# A nanobody against a reverse transcriptase RNase H-like domain-containing protein

The starting design is a nanobody (VHH) that lays its CDR2 and CDR3 loops across a largely helical face of a reverse transcriptase RNase H-like domain-containing protein.

Target sequence: MSSPVLIAPDFEKQFKLAVDASDNGIGAVLLQADEHGVDHPVCYYSKKFDKHQKNYSTIEKETLALILGLQHFDVYLGTTSFPITVYTDHNPLTFLSKMKNKNQRLMRWSLFLQSYNVDIKHIKGEDNVVPDSLSRI

Starting design: QLQLVESGGGLVQPGGSLRLSCEASGFTSGINVEGWYRQAPGKQRELVAFIQSNGRTRYADSVKGRFTISRDNAKNTVYLQMNSLRPEDTAIYYCAAIIVRGGHLYIYWGKGTPVTVSS

Predicted complex (target, then binder):
């Protein structure tokens, strides 16, 4: 049994989201902490980029990973009012605040993310193993 | 044709209330996020409130506790209940709908409804 054991979701507790991107796609894992504060996977997600998305910059791909992860897990995230803790190795909100006026795509991404109450937690890419692996499928 | 129509704006005294409505029509796919922005003269358009397809809401700090966003799915209508209005709430209020499809985002705006709060 080499795979992590998924836990059943507890709709009365905060969900957390870890995301990452590769050159070819995004990966995401929905998480919840146990009574000791240890995060366990609830559900996995991956998606390949289309040909236009493959040409996005690295930070744009990572920002898209957050957007698509939030959309995909929307059913789970809608069950609580807690802020969504997001683990990522770049801060998409800082990127978008600086760059949104550069083009209409980045402006739309900024507006979409403004609708979510997210708390970004930095994690080194070497520690973000599961979403990174999912992004390469 | 895709359309967002706002109504309910007007002139109100400080401390008063208004309810804005935004009716969506022509949207064949689900809307991921609906909400309200506002723009005062000489200022940039700013977030007021959002409601997501899953029911989660978010408010700008300046309106928390005074404004409430809600949705009536049977009428395809989003409401903004604005209580305890202040002169600084004076603006044109715009409804917005955001759709995520195929990894791409689309945003649609209404034409806006003016709100004036003055003594």
């Amino acid at each position: 049994m080499s795979s992590p054991v998924l836990i059943a979701p507890d709709f009365e507790k905060q969900f957390k989201l870890a995301v990452d991107a590769s050159d070819n796609g995004i990966g995401a894992v929905l998480l919840q902490a146990d009574e000791h504060g240890v995060d366990h996977p609830v559900c996995y997600y991956s998606k390949k980029f289309d040909k236009h998305q493959k040409n996005y910059s690295t930070i744009e791909k990572e920002t898209l990973a957050l957007i698509l992860g939030l959309q995909h897990f929307d059913v789970y995230l809608g069950t609580t009012s807690f802020p969504i803790t997001v683990y990522t190795d770049h801060n998409p909100l800082t990127f978008l605040s600086k760059m949104k006026n550069k083009n209409q795509r980045l402006m739309r991404w900024s507006l979409f993310l403004q609708s979510y109450n997210v708390d970004i937690k930095h994690i080194k890419g070497e520690d973000n193993v599961v979403p990174d692996s999912l992004s390469r499928i | 044709q895709l359309q967002l129509v706002e109504s309910g704006g007007g002139l109100v005294q400080p401390g008063g209330s208004l309810r804005l409505s935004c009716e969506a029509s022509g949207f064949t796919s689900g809307i991921n996020v609906e909400g309200w922005y506002r723009q005062a003269p000489g200022k940039q358009r700013e977030l007021v409130a959002f409601i997501q397809s899953n029911g989660r809401t978010r408010y700008a700090d300046s309106v928390k506790g005074r404004f409430t966003i809600s949705r009536d799915n049977a009428k395809n209508t989003v409401y903004l209940q604005m209580n305890s209005l202040r002169p600084e709430d004076t603006a044109i209020y715009y409804c917005a709908a955001i759709i995520v499809r195929g990894g791409h985002l689309y945003i649609y705006w209404g034409k806006g409804t003016p709100v004036t709060v003055s003594s």

Numbering is sequential along each chain, with no antibody scheme applied. All structures and binding changes here are computational predictions, not observations.

In CDR3, binder I98, V100, L105 and I107 cover a patch formed by target Q71, R108, W109, L111 and F112. In CDR2, binder S53 and N54 hydrogen-bond to target D74, while binder Q52, R56 and R58 bond to the target's backbone. Each variant is made from and compared with the current lead, initially this design.

## CDR3 beside target R108

Problem: What does the binder substitution Y106D do?

Solution: Y106D ranks about level with the current lead. Tyrosine and aspartate both only graze target R108, so the new negative charge forms no salt bridge. A backbone hydrogen bond from binder G103 to target Q53 disappears at no evident cost. The substitution is not kept.

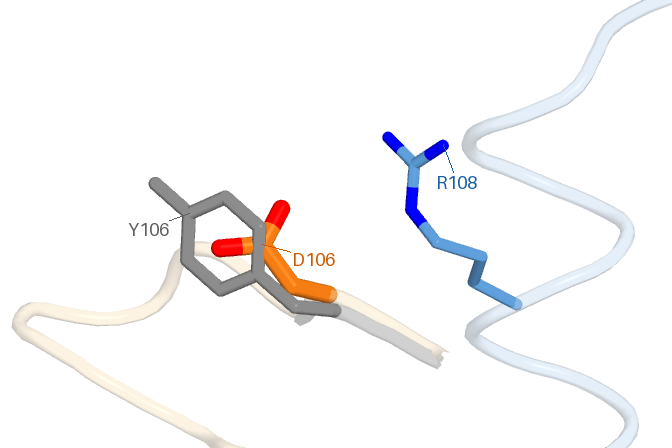
Y106D beside target R108, with the old side chain gray, the new one orange and the target blue. Each close-up shows one of several predicted models, with close polar atoms joined by dashes; the text counts only contacts that most of the models share.

Problem: How does L105F, next door, fare?

Solution: With L105F the modelled interaction gets weaker. Leucine rests against target R108, W109 and F112, and its backbone bonds to that arginine. The variant cannot be placed reliably, so it is only an inference that the ring is too bulky here.

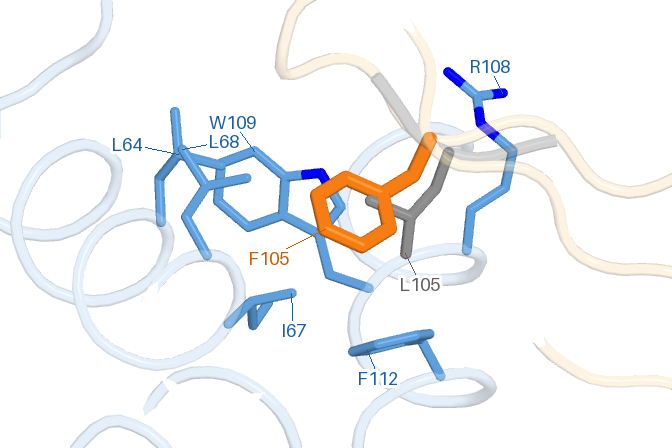
L105F among target I67, R108, W109 and F112.

## CDR2 and CDR3 across the helical face

Problem: What follows from R58S in CDR2?

Solution: R58S is predicted to bind more weakly. Arginine hydrogen-bonds to the backbone of target Q114 and Y116. The variant has no dependable pose, but serine is probably too short to span that gap.

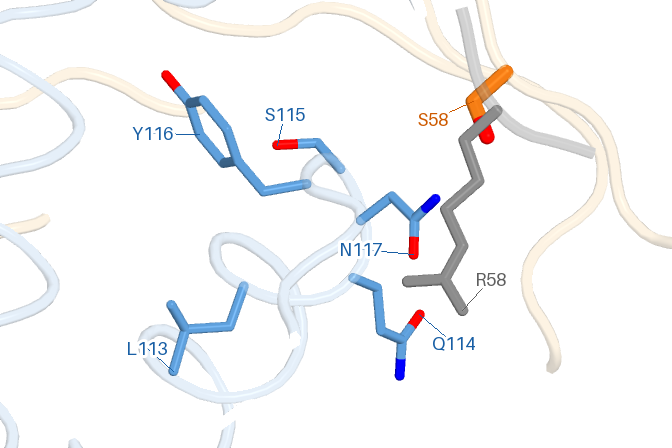
R58S near target Q114, S115 and Y116.

Problem: How do R58H, H104R and L105Q act together?

Solution: The combination ranks lower. In the current lead, binder R58 holds the target backbone, binder H104 bonds to target D50, and binder L105 lies against target W109 and F112. Shortening the arginine or putting an amide against aromatic rings could each hurt, but the variant's placement is uncertain and no single cause can be assigned.

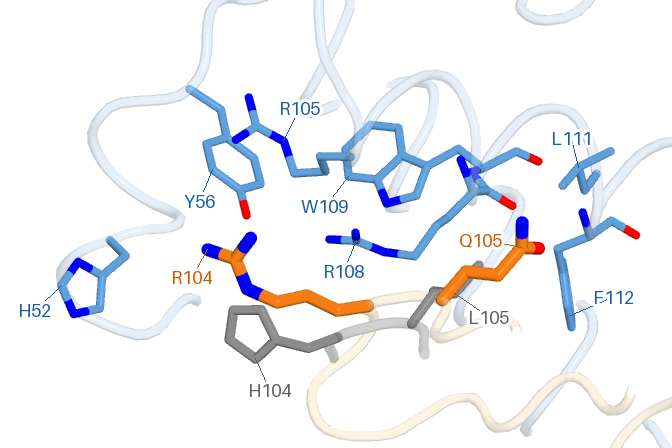
L105Q and H104R laid onto the earlier design's pose, near target Y56, R108, W109 and F112.

Problem: Does S53N, a hydroxyl exchanged for an amide in CDR2, change anything?

Solution: S53N leaves predicted binding about the same and is not kept. Serine's hydrogen bond to target D74 gives way to a glancing contact, while binder R58 gains contact with target S115. The serine's bond seems dispensable.

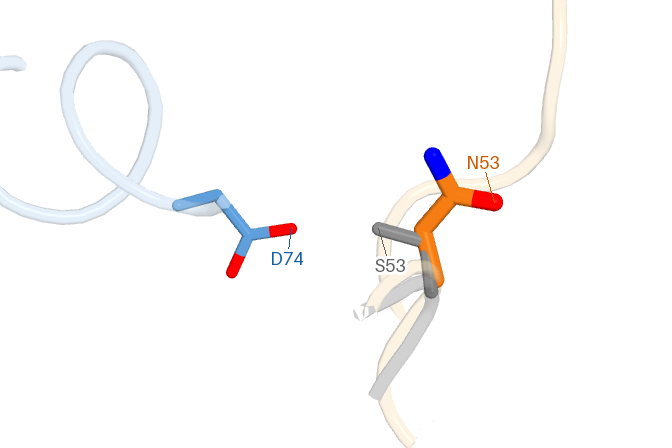
S53N beside target D74.

Problem: What is the effect of Q52F, S53Y and V100L?

Solution: This variant is predicted to bind more weakly. Aromatic rings replace polar side chains that bond to target D74 and the backbone of target S115, and a longer side chain replaces the valine against target Q71 and F112. With no trustworthy pose, lost bonds and crowding both remain possible explanations.

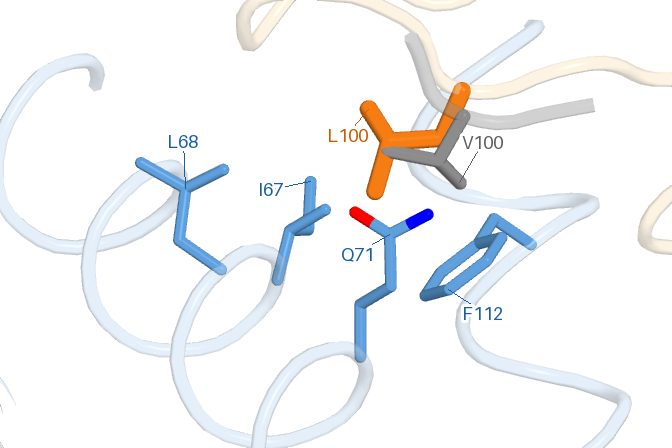
V100L among target I67, L68, Q71 and F112.

Problem: Where does a variant with R56H, R58S and V100D rank?

Solution: It ranks below the current lead. Binder R56 ordinarily bonds to the backbone of target L77, T80 and F82. The variant, whose position is unresolved, gives up both backbone-binding arginines and puts a charge where valine meets target F112. R58S is unfavorable alone; what the others add is unknown.

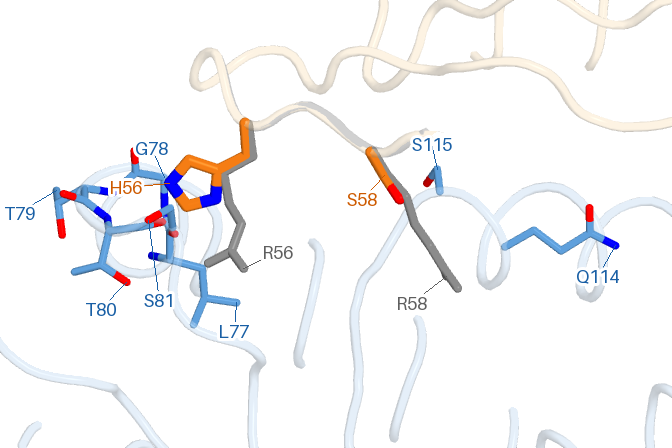
R56H and R58S laid onto the earlier design's pose, near target L77, T80, Q114 and S115.

Problem: What happens when CDR2 takes F50M, Q52L and R58E?

Solution: The modelled interaction weakens, and no reliable pose emerges. The original residues all engage the target's Q114 to Y116 stretch, the phenylalanine by packing and the others with hydrogen bonds. Leucine and glutamate side chains cannot donate such bonds to backbone carbonyls, which may contribute.

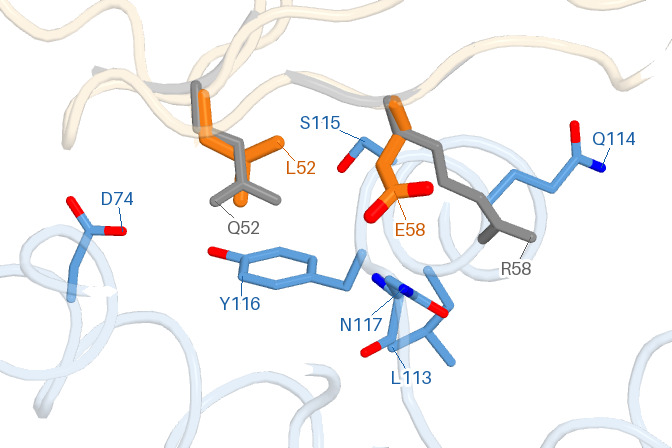
R58E and Q52L laid onto the earlier design's pose, near target D74, Q114, S115 and Y116.

Problem: How does the set N54L, R56Q and V100L compare?

Solution: It ranks lower. Binder N54 bonds to both the side chain and backbone of target D74, which a leucine side chain cannot do, and glutamine has less reach than arginine toward the loop around target T80. The variant has no settled pose, and these effects cannot be separated from that of V100L.

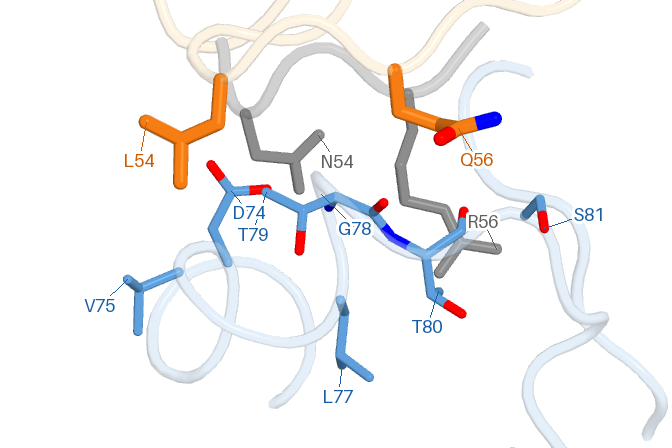
R56Q and N54L near target D74, L77, G78 and T80.

Problem: What do I98L, G103L and I107V do within CDR3?

Solution: Weaker binding is predicted. The isoleucines together cover target R108, L111 and F112, and the glycine's backbone bonds to target Q53. Reshaped packing or a less flexible loop could be responsible, but the variant's geometry is too uncertain to tell.

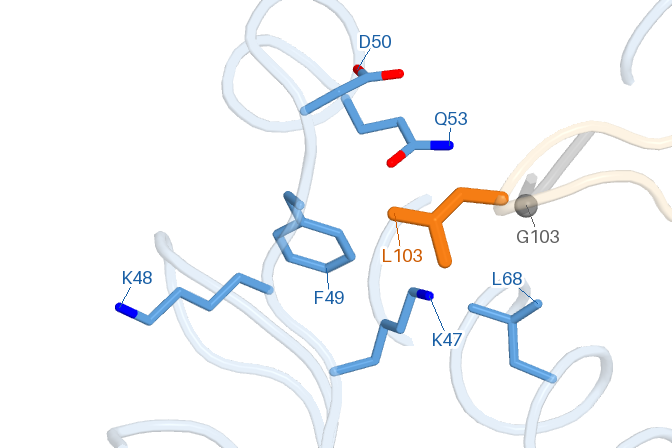
G103L near target K47, D50, Q53 and L68.

Problem: The starting design is still the current lead. How does L105V compare?

Solution: L105V ranks far higher and becomes the current lead. Valine keeps the backbone bond to target R108 and the packing against target R108 and W109, but no longer reaches target F112. Binder G103 also loses its bond to target Q53. These contacts do not explain the gain. Since phenylalanine ranks lower here, a compact side chain may simply let the loop sit more comfortably.

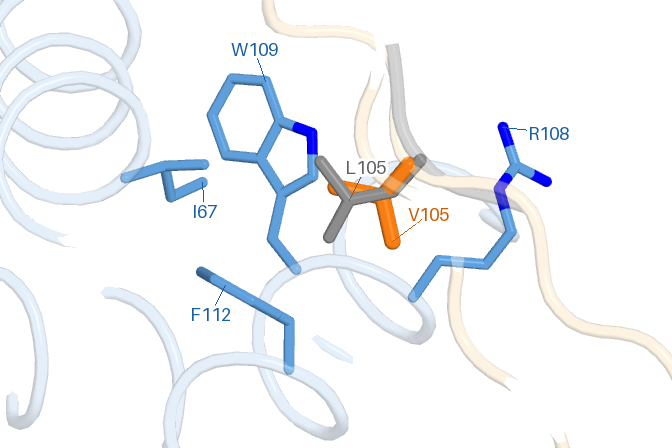
L105V among target I67, R108, W109 and F112.

Problem: With binder V105 in place, what comes of R56K, R58Y and G102D?

Solution: The modelled interaction gets much weaker. Lysine keeps the backbone bonds to target L77 and T80 but not to target F82. Tyrosine makes no lasting contact where arginine bonds to target Q114 and Y116. In this lead, binder G102 makes a backbone bond to target Q53, whereas aspartate only brushes target K47 and Q53. Every site gives something up, so the cost may be shared.

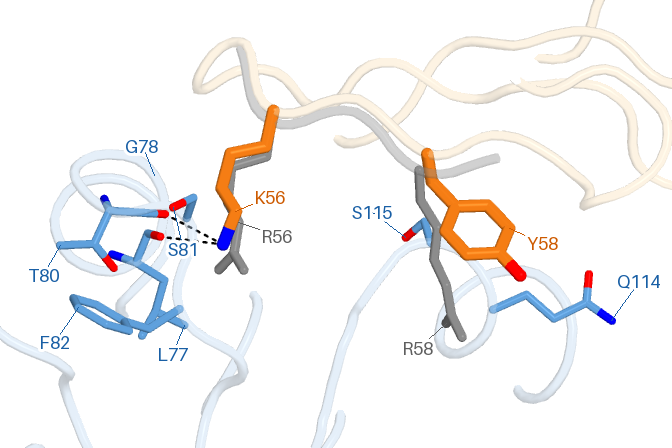
R56K and R58Y near target L77, T80, F82, Q114 and S115.

## Around target Q71 and D74

Problem: What is the result of Q52R, S53D and Y106E?

Solution: The variant is predicted to bind more tightly, and all three substitutions enter the current lead. Binder R52 keeps glutamine's bond to the backbone of target S115 and adds a salt bridge to target D74. Binder D53 trades a hydrogen bond for a like charge near that same aspartate, and binder E106 only skims target R108.

Elsewhere, binder V105 gains contact with target F112, and binder R56 settles against target T80 while losing its bonds to target L77 and F82. The salt bridge is a plausible source of the gain, but no variant isolates it.

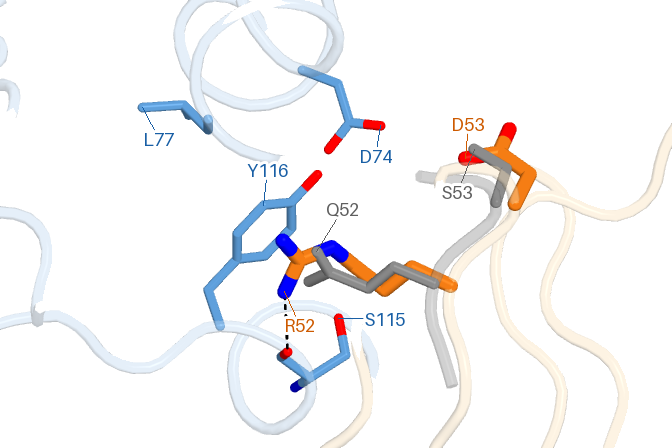
Q52R and S53D near target D74, L77, S115 and Y116.

Problem: R101I removes a positive charge from CDR3. What follows?

Solution: The ranking holds about steady, and the current lead stays. Arginine has only marginal contact with target Q71 and isoleucine has no consistent partner, suggesting that this side chain lies outside the working interface.

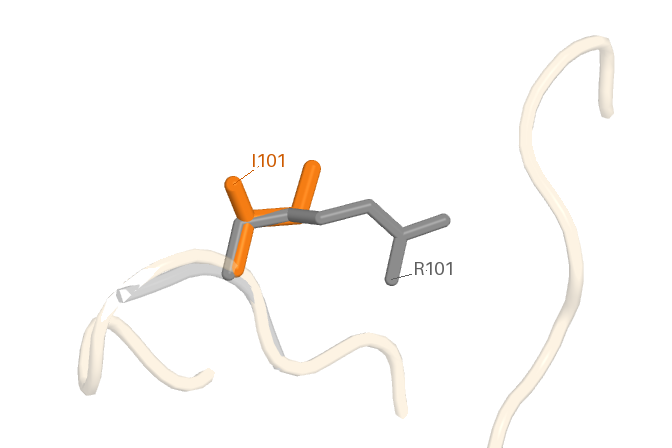
R101I, with no target residue close enough to be drawn.

Problem: What does V100Y do at the neighboring position?

Solution: V100Y is predicted to bind far more weakly. Valine fits against target Q71 and F112 while its backbone bonds to the glutamine. No credible pose is found with tyrosine, whose ring probably exceeds the available space.

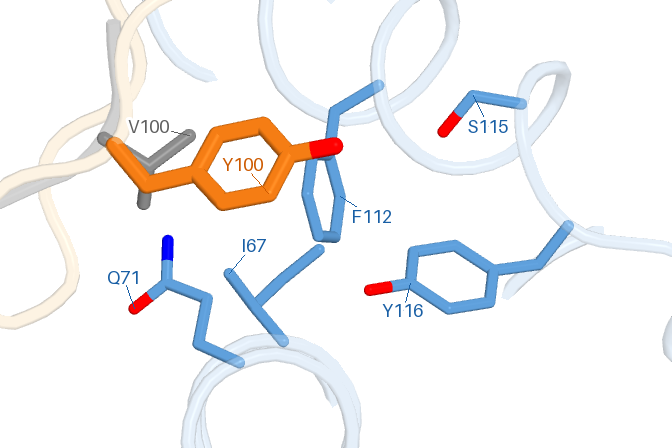
V100Y among target I67, Q71, F112 and Y116.

Problem: How does a tyrosine fare in CDR2, as N54Y?

Solution: N54Y ranks about the same and is not carried forward. Asparagine's hydrogen bonds to target D74 give way to packing against target D74, V75 and T79. Binder R52 gains hydrogen bonds to target S115 and Y116, while binder R56 lets go of target T80. Gains and losses appear to balance.

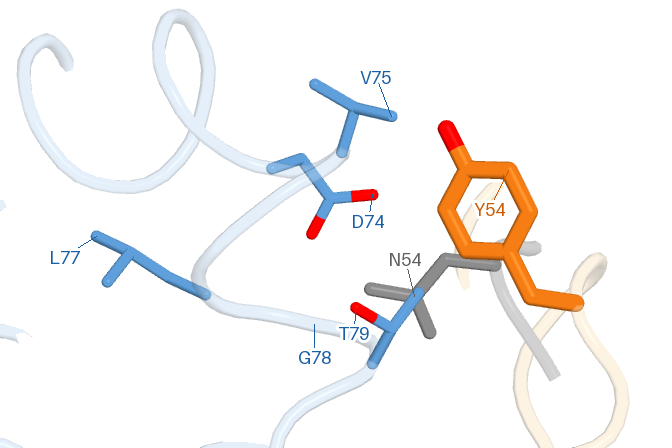
N54Y near target D74, V75, G78 and T79.

Problem: What does V100L do on its own?

Solution: V100L ranks lower. Leucine preserves valine's contacts with target Q71 and F112 and also reaches target I67, but binder H104 loses its hydrogen bond and packing with target Q53. The longer side chain may displace the loop, consistent with the larger penalty for tyrosine. An added local contact need not help the whole interface.

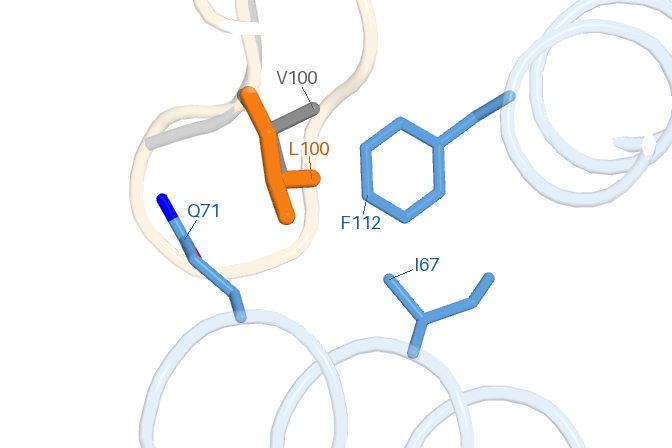
V100L among target I67, Q71 and F112.

## Facing target Q114 and S115

Problem: What is the effect of F50S at the base of CDR2?

Solution: With F50S the modelled interaction gets stronger, and the variant becomes the current lead. Phenylalanine lies against target Q114 and S115, whereas serine hardly reaches the latter. Around it, binder Y37 switches its hydrogen bond from target Q114 to the backbone of target L111, binder L47 meets target Q114, and binder R58 meets target N117. Removing the ring may let the framework settle closer to the helix.

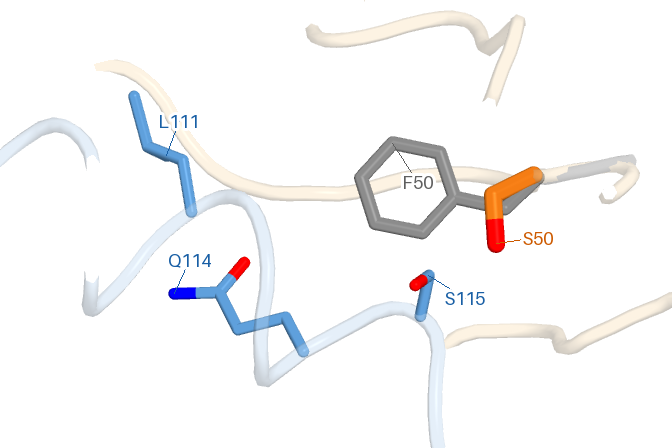
F50S near target L111, Q114 and S115.

## The whole interface

The best design overall carries F50S, Q52R, S53D, L105V and Y106E. It ranks far higher than the start, and its interface is predicted with confidence.

Final design: QLQLVESGGGLVQPGGSLRLSCEASGFTSGINVEGWYRQAPGKQRELVASIRDNGRTRYADSVKGRFTISRDNAKNTVYLQMNSLRPEDTAIYYCAAIIVRGGHVEIYWGKGTPVTVSS

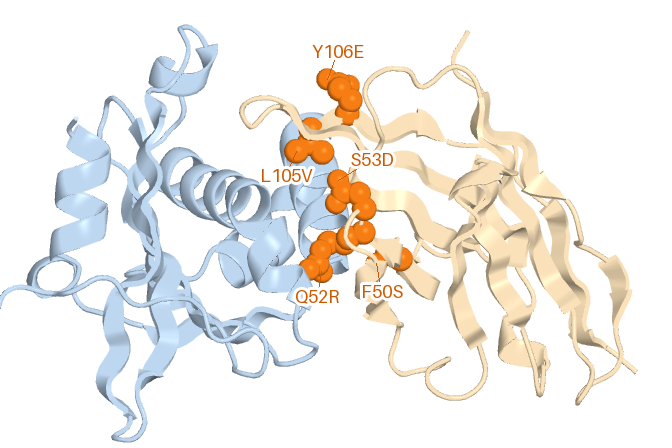
The final complex, with the target pale blue, the binder pale orange and side chains that differ from the start as orange spheres.

Against target Q71 and the R108 to F112 patch, the predictions favor compact hydrophobic side chains: valine at binder positions 100 and 105, supported by binder I98 and I107. Larger residues at either valine position rank lower. Serine is preferred to phenylalanine at binder position 50, where the neighboring framework can take up the contact.

The polar side of the site favors long hydrogen-bond donors in CDR2. The clearest case is binder R58, which reaches the backbone of target Q114 and Y116. Binder R56, at the loop around target T80, and binder R52, paired with target D74, fit the pattern, though their evidence comes only from combined substitutions.

Binder positions 53, 54, 101 and 106 tolerate the single substitutions tried. What the predictions argue against is added bulk at binder positions 100 and 105, and giving up the arginines that reach the target's backbone.